# Reading mutations at a minibinder interface with a DUF1990 protein

The starting design is a 75-residue minibinder modelled against a DUF1990 domain-containing protein from Deinococcus.

Target sequence: MTVYFSKPEAIALERHLETLKEAPLSFPSLEYAREHYHRDFVEFKVGQGDAAFKRAKVSLQAWSQFNLGWTFAVPQGRRLAVCINVLGLWVLAPHRMMDLRESPRYYRAVLGTLKGNPLSGVEVFEVSLSPFNEVMVRIESYAEPQGIYKLFGWWVRKLQLKVFQSFQARMTTSTVH

Starting binder: QAALEIDDDDENVVELDAILGPDYRPSPRQLLLAILLALLAAGGGNVESVVITLFVRDNGERVLRIRVRRRRRRR

Backbone model:
Amino acid sequence: MTVYFSKPEAIALERHLETLKEAPLSFPSLEYAREHYHRDFVEFKVGQGDAAFKRAKVSLQAWSQFNLGWTFAVPQGRRLAVCINVLGLWVLAPHRMMDLRESPRYYRAVLGTLKGNPLSGVEVFEVSLSPFNEVMVRIESYAEPQGIYKLFGWWVRKLQLKVFQSFQARMTTSTVH
Amino acid sequence: QAALEIDDDDENVVELDAILGPDYRPSPRQLLLAILLALLAAGGGNVESVVITLFVRDNGERVLRIRVRRRRRRR
């Protein structure tokens, strides 16, 4: 597990992600995670119509759900470093993009955890535009604490749910013009 | 310690690597917090040892490593 005593610069995180370029996922597969790991999800309506869908999609594509000040994310290729401030320390949670699907009415991104992440499992980010023009965002995770880190891993999972709830609040109060 | 049989105890050894910025010195509070996080990651009770090392990696990163070994219960 890696932490930083001060907020790391993007270039430092990109360099660290380079060392994980060939790192395997910390779990066997998406199917295994869905079958054996603890499931949580948040689902909410963010508006109606194509404009609302595009705004929600752009937010997820930019990883805006992690950009809360006490959390942030730095992408490099198909990897993502999420940093979480825990009582003044920046805990590194490295991920890999496992799947990306996009169409005019749908977007789905799947992140899997890499070695050194406090959690093991997957996070699924979806936005869809229904036939009735409702825009729905769904954030779903299948995760467990990695190895013997149960207490710390469960705390990090609580912070993750707080991240998703904070994003939900921002998206439902933002009536972008 | 003479016995270095750490490998069979990967489940009993937790390493936390704290990366220091250039010229950065952790406050006593930050150091204590890093130690507390390492202990929490080790699962709490039954700690046999805590070892703190400071070193520089080949890539120039300054690393404070906290290694926590849990006591193995025996019958």
């Amino acid at each position: 597990m890696t932490v930083y005593f001060s907020k790391p610069e993007a270039i430092a995180l990109e360099r660290h992600l380079e060392t994980l370029k060939e790192a395997p996922l910390s779990f066997p597969s998406l199917e295994y995670a869905r079958e054996h790991y603890h499931r949580d999800f948040v689902e909410f309506k963010v508006g109606q119509g194509d404009a609302a869908f595009k705004r929600a999609k752009v937010s997820l594509q930019a990883w805006s759900q992690f950009n809360l000040g006490w959390t942030f994310a730095v992408p490099q290729g198909r990897r993502l470093a999420v940093c979480i401030n825990v009582l003044g320390l920046w805990v590194l949670a490295p991920h890999r993009m496992m799947d990306l699907r996009e169409s005019p009415r749908y977007y789905r991104a799947v992140l899997g955890t890499l070695k050194g992440n406090p959690l093991s499992g997957v996070e699924v980010f979806e936005v869809s535009l229904s036939p009735f023009n409702e825009v729905m965002v769904r954030i779903e995770s299948y995760a467990e604490p990695q190895g013997i880190y149960k207490l710390f891993g469960w705390w990090v999972r609580k912070l993750q749910l707080k991240v998703f709830q904070s994003f939900q609040a921002r998206m439902t109060t933002s009536t972008v013009h | 310690q003479a016995a270095l049989e750490i490998d069979d105890d990967d489940e009993n050894v937790v390493e936390l690597d704290a990366i220091l910025g250039p010229d950065y010195r952790p406050s006593p509070r930050q150091l204590l917090l890093a130690i507390l996080l390492a202990l929490l990651a080790a699962g709490g009770g039954n700690v046999e040892s805590v070892v703190i090392t400071l070193f520089v990696r080949d890539n120039g990163e300054r690393v404070l490593r906290i290694r926590v070994r849990r006591r193995r219960r025996r019958r």

Every structure and every effect on binding described here is computed, not measured.

The binder's first strand lies along the target's N-terminal strand, with D17 and I19 making backbone hydrogen bonds to target M1, V3 and F5. Binder A18, L20, P26, Q30 and A34 surround the F5 ring, and Q30 also hydrogen bonds to that residue's backbone. On the binder's second helix, L33 meets target L87 and L89, while L40 meets target F152.

All mutations are in the binder. Each variant is made from and compared with the reference, the best design so far.

## 1. D17→I and L40→V

D17 pairs through its backbone with target M1 and V3, and L40 rests on target F152. Before D17→I and L40→V go on an order sheet, are they predicted to hurt binding?

Yes, predicted binding suffers. The variant has no reliable placement on the target. Valine may be too short to reach F152, but the two mutations cannot be judged separately.

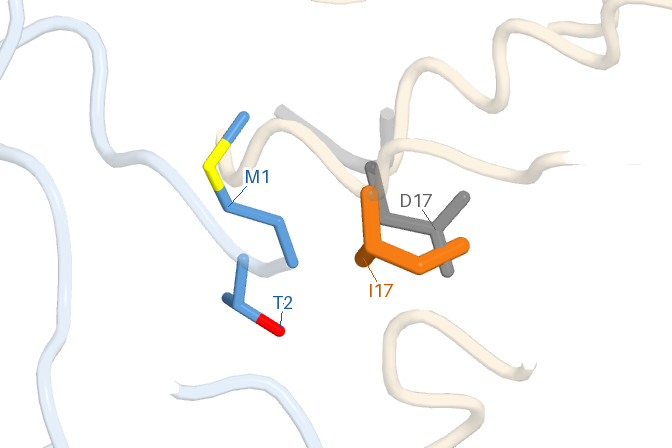
D17→I beside target M1 and T2, with the old side chain gray, the new one orange and target residues blue. The close-ups each come from a single predicted structure, whose polar contacts are dashed; only those that persist from model to model count as bonds in the text.

## 2. D17→T

Does D17→T alone, at the same position paired with target M1 and V3, reduce the binder's predicted hold?

Yes, the modelled hold is reduced, and the docking becomes uncertain. Threonine suits strands and can make the same backbone bonds, so the contacts do not explain this. Aspartate's charge or shape may matter.

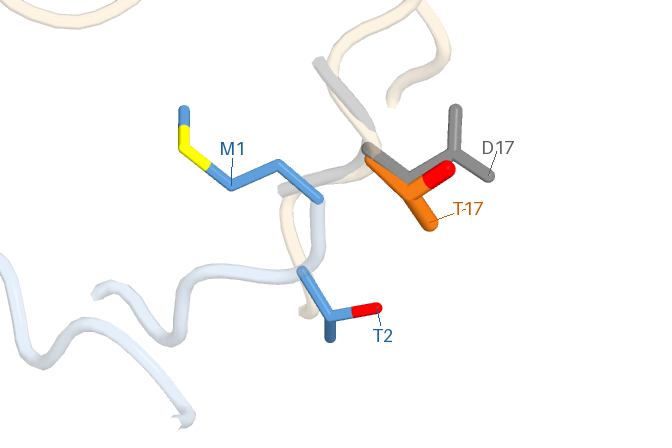
D17→T with target M1 and T2.

## 3. A18→S and G43→A

A18 sits against target F5, and G43, in a loop, grazes target I148 and L151. If a variant with A18→S and G43→A were built, would it be expected to beat the reference?

Probably not; it is predicted to fall short, with no settled position on the target. A hydroxyl may fit poorly beside the aromatic ring, or the loop may need glycine's flexibility.

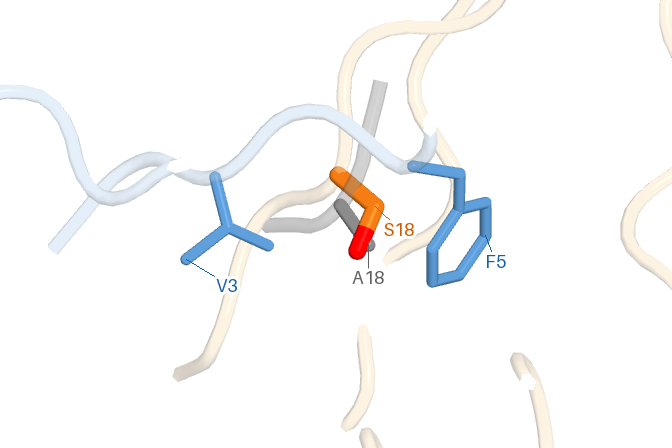
A18→S near target V3 and F5.

## 4. L37→F

L37, on the second helix, only brushes target L89. Is L37→F predicted to improve on the reference?

Yes, it is an improvement and becomes the reference. F37 packs against target V86 and L89, probably because its larger ring reaches hydrophobic surface that leucine leaves uncovered. Elsewhere, binder E61 gains packing and a hydrogen bond with target H16, while binder L40 loses its contact with target F152.

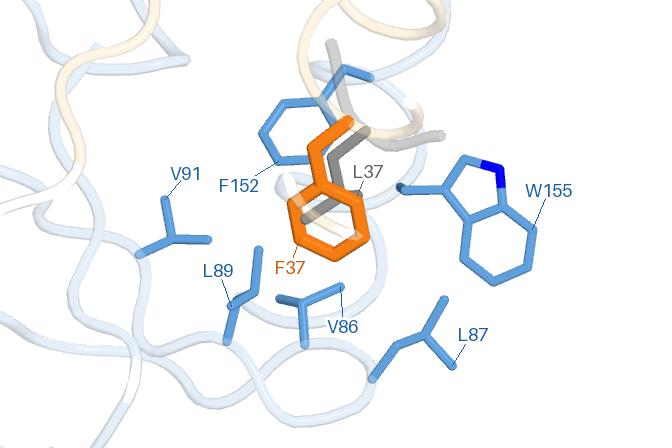
L37→F among target V86, L87, L89, V91, F152 and W155.

## 5. E5→Y, P26→I and Q30→V

Binder E5 has no lasting target contact, while P26 and Q30 both lean on target F5. Are E5→Y, P26→I and Q30→V together predicted to hurt binding?

Yes, predicted binding suffers badly, and no dependable complex emerges. Replacing a rigid loop proline and putting branched valine in a helix could distort the enclosure around F5, though no single mutation can be blamed.

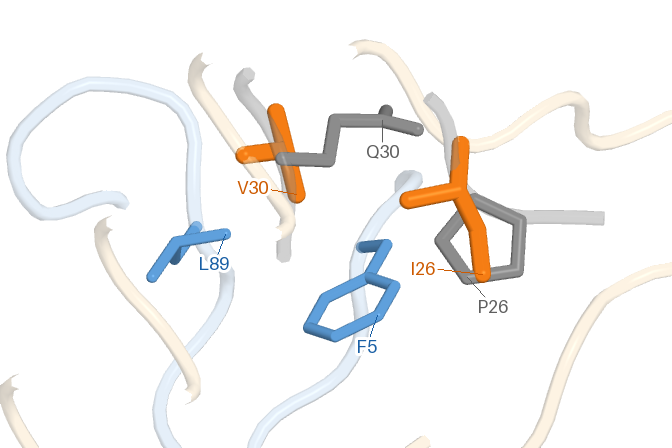
Q30→V and P26→I with target F5 and L89.

## 6. L16→I

L16, on the first strand, packs against target M1 and V3. Does L16→I loosen the modelled hold?

Yes, greatly, and the binder's placement becomes unreliable. Isoleucine is as large and as hydrophobic as leucine but branches nearer the backbone, which suggests that this spot selects for shape.

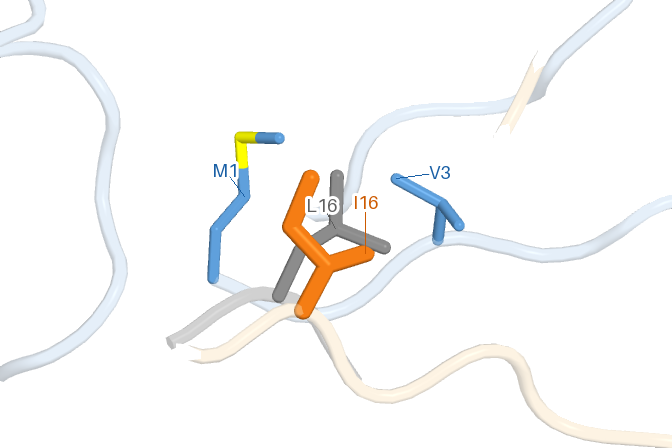
L16→I next to target M1 and V3.

## 7. I19→W

I19 touches target T2, Y4 and H16, and its backbone bonds to target V3. Would an I19→W variant be expected to outdo the reference?

Probably not; it falls far short in the prediction and finds no clear way to dock. The bulky indole may crowd these neighbours and push the paired strands apart.

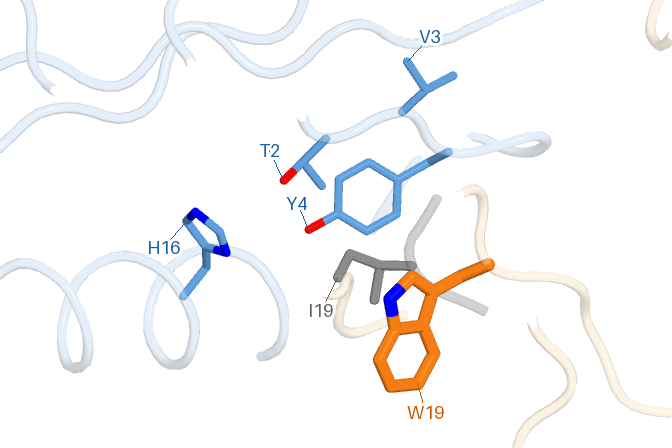
I19→W with target T2, V3, Y4 and H16.

## 8. D7→S

D7, on the first helix, makes no consistent contact with the target. Is D7→S predicted to be an improvement?

No, the two are roughly equal, and the reference stays. S7 also remains off the interface, which probably explains why losing this charge makes little difference.

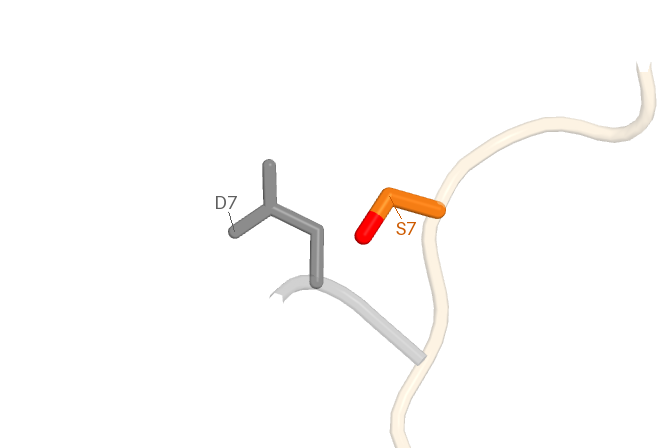
D7→S, with the old binder laid onto the new pose and no target residue near enough to draw.

## 9. D7→N, D17→L and E61→W

D7 is off the interface, D17 pairs with target M1 and V3, and E61 packs on and hydrogen bonds to target H16. Would ordering D7→N, D17→L and E61→W together be expected to cost binding?

Yes, the predicted loss is large, and the complex is poorly defined. Position 17 has already proved sensitive, and tryptophan cannot accept a hydrogen bond as glutamate does. Either could contribute.

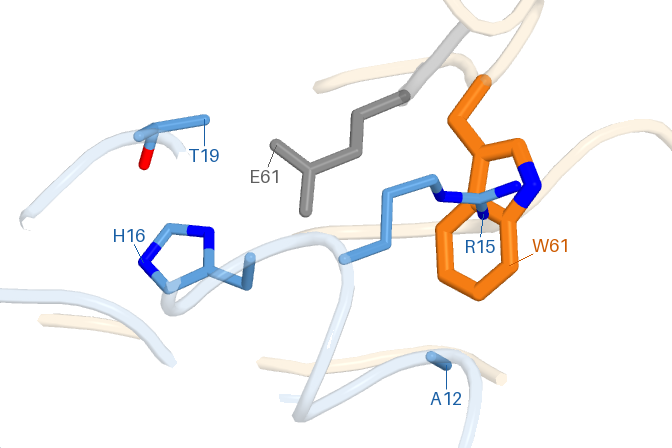
E61→W near target A12, R15, H16 and T19, with the variant laid onto the earlier design's pose.

## 10. Q30→N and F37→I

Q30 lies against target F5, and F37 against target V86 and L89. Do Q30→N and F37→I weaken the predicted hold?

Yes, the modelled hold is weaker. N30 still packs on F5 and adds L89, but I37 only skims target M1 and L89. Binder A41 picks up target I148, while binder L16 loses target V3. Removing the ring is the likelier cause, given the earlier gain from F37, although it is not tested alone here.

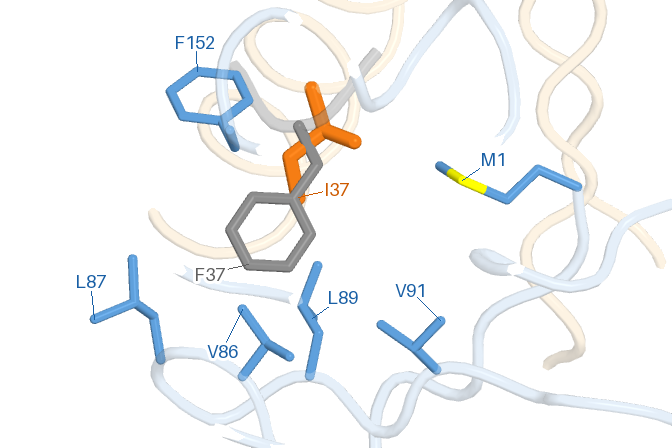
F37→I among target M1, V86, L87, L89, V91 and F152.

## 11. A2→N, E11→I and A34→I

Binder A2 and E11 have no regular target partners, whereas A34 packs on target F5. Would a variant with A2→N, E11→I and A34→I be expected to beat the reference?

Probably not; it is predicted to do worse, and where it sits is uncertain. Isoleucine at 34 may take space that F5 needs, but the other mutations could also matter.

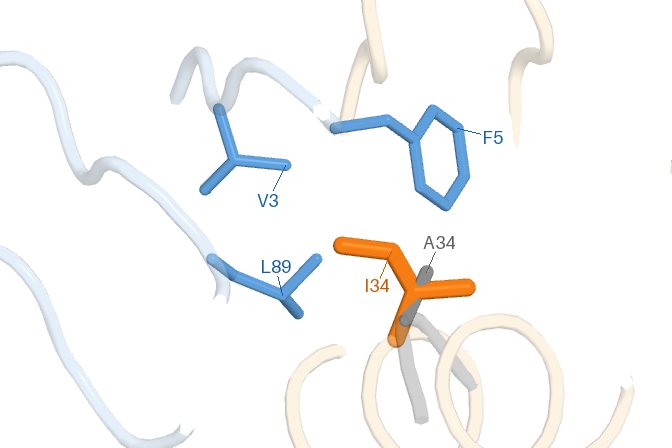
A34→I with target V3, F5 and L89.

## 12. E5→R and E15→S

Binder E5 makes no stable target contact, and E15 forms a backbone hydrogen bond with target M1. Are E5→R and E15→S predicted to be a step forward?

No, they are a large step backward, leaving no trustworthy binding geometry. Serine could keep the backbone bond, so the contacts offer little explanation. The shift toward positive charge is one possibility.

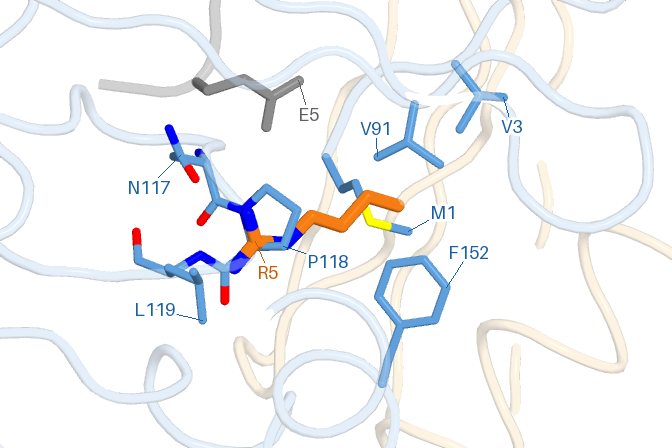
E5→R with target M1, V3, V91, N117, P118, L119 and F152, the variant laid onto the earlier design's pose.

## 13. E5→Y, A18→L and A41→N

E5 has no fixed partner, A18 meets target F5, and A41 lightly touches target I148. Before E5→Y, A18→L and A41→N are ordered, does the prediction say they hurt binding?

Yes, predicted binding drops sharply, with no convincing placement. Leucine may crowd F5, and polar asparagine may suit the hydrophobic surface at I148 poorly. Their shares cannot be separated from that of E5→Y.

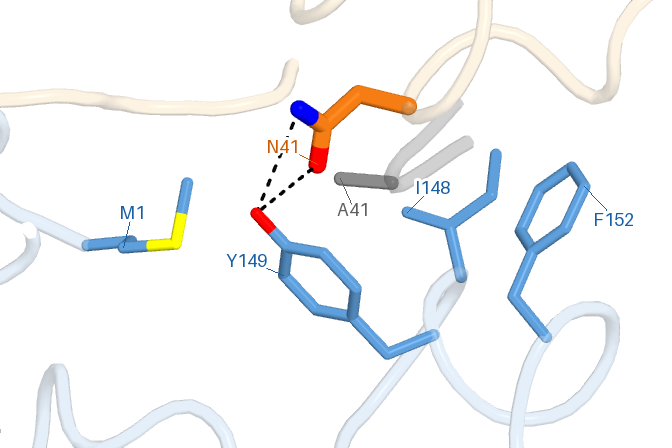
A41→N near target M1, I148, Y149 and F152.

## 14. Q30→Y

Q30 rests on target F5. Does Q30→Y reduce how well the binder is predicted to hold on?

Yes, the predicted hold is much reduced, and the docking is unresolved. Two aromatic rings can pack well together, but there may be no room for another here. The smaller asparagine, tried earlier, does keep contact with F5.

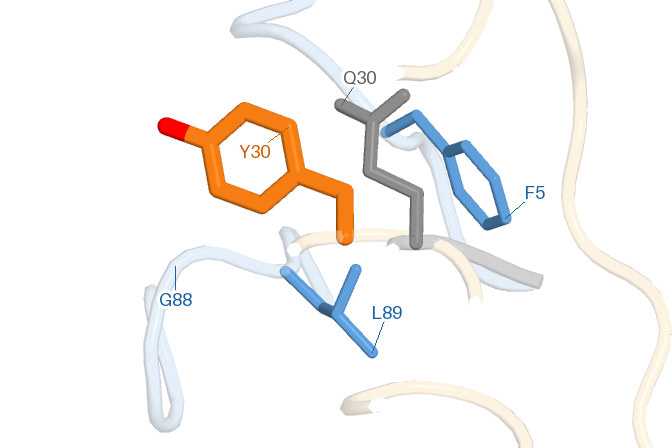
Q30→Y with target F5, G88 and L89.

## 15. E5→D and E61→K

E5 lacks a steady partner, while E61 touches and hydrogen bonds to target H16. If built, would a variant with E5→D and E61→K be expected to surpass the reference?

Probably not; it is predicted to fall far behind and has no well-defined pose. Lysine may be unwelcome near target R15 and H16. However, every variant that changes binder E5 fares much worse, so even this conservative swap could contribute.

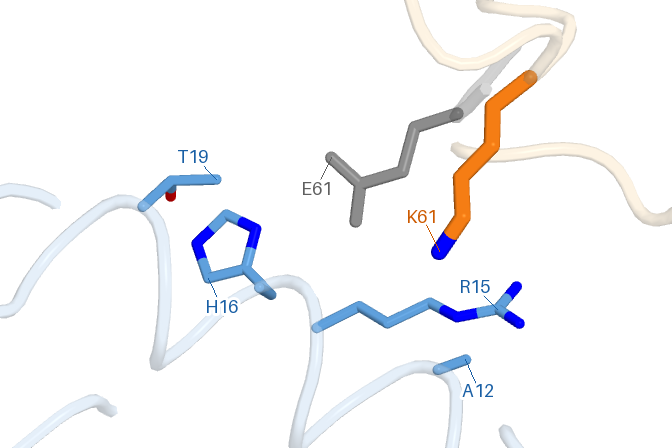
E61→K near target A12, R15, H16 and T19.

## 16. D7→N and L54→M

Neither D7 nor L54, on the second strand, keeps contact with the target. Is the variant with D7→N and L54→M predicted to improve on the reference?

Yes, it is an improvement, and both mutations are carried forward. Neither new residue engages the target, so contacts do not account for the gain. An effect on the binder's own fold is possible.

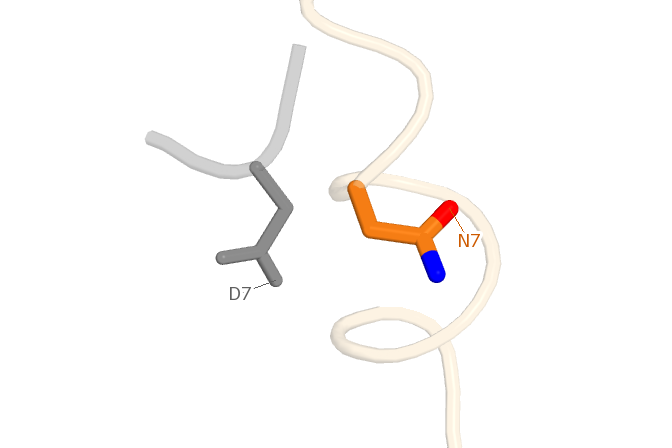
D7→N, with the old binder laid onto the new pose and no target residue within drawing range.

## 17. D9→N, D10→E and L20→A

D9 grazes target K115, D10 has no steady contact, and L20 packs on target F5. Would putting D9→N, D10→E and L20→A on the order sheet be expected to hurt binding?

No, they help greatly in the prediction, and this variant becomes the reference. N9 and E10 make no lasting contacts, and A20 only brushes F5. Binder I19 regains its backbone bond to F5, binder L31 packs on F5, and binder Y24 reaches target S6, while binder E61 lets go of target H16. Trimming L20 may let F5 settle more closely into the binder, though the three mutations are only tested together.

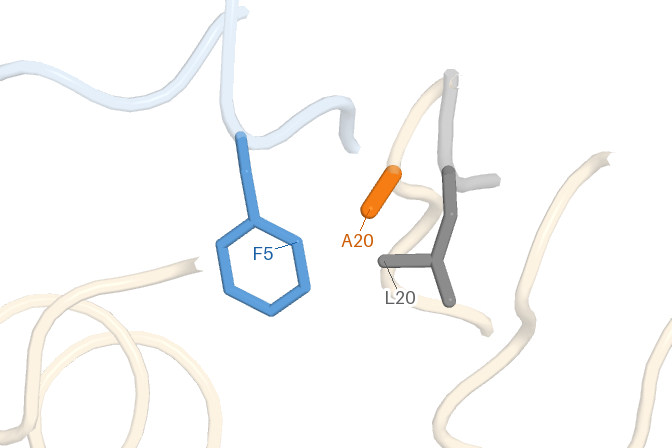
L20→A beside target F5.

## The best design and what the target wants

The best design carries D7→N, D9→N, D10→E, L20→A, L37→F and L54→M. It is predicted to bind far better than the start, with a confidently modelled interface.

Final binder: QAALEINDNEENVVELDAIAGPDYRPSPRQLLLAILFALLAAGGGNVESVVITMFVRDNGERVLRIRVRRRRRRR

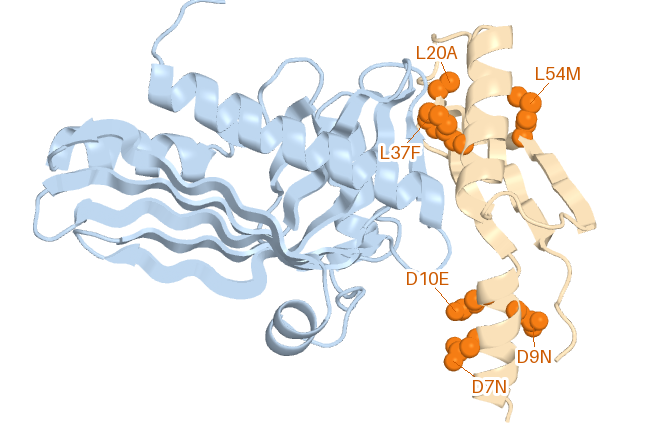
The whole final complex, with the target pale blue, the binder pale orange and side chains that differ from the start as orange spheres.

The predictions favor a binder strand, here residues 15 to 19, that pairs with the backbone of target M1, V3 and F5. They prefer leucine at 16, aspartate at 17 and isoleucine at 19. Single changes to isoleucine, threonine and tryptophan, respectively, all lower predicted binding.

Target F5 appears to want a snug enclosure, supplied by binder A18, Y24, P26, Q30, L31 and A34. The best design has alanine at 18, 20 and 34, although those positions are tested only in combinations. Tyrosine at 30 is strongly disfavored.

The target's hydrophobic face favors an aromatic ring at binder position 37, the clearest gain from a single mutation. In the final model, F37 reaches target V86, L89, F152 and W155. Around it, binder L33 covers target L87 and L89, binder V14 meets target I148 and Y149, and binder A41 also touches Y149.

The bond between binder E61 and target H16 seems dispensable, since the best design lacks it. Overall, the predictions favor preserving the strand pairing, filling the hydrophobic face and avoiding extra bulk around F5, with caution about replacing binder E5.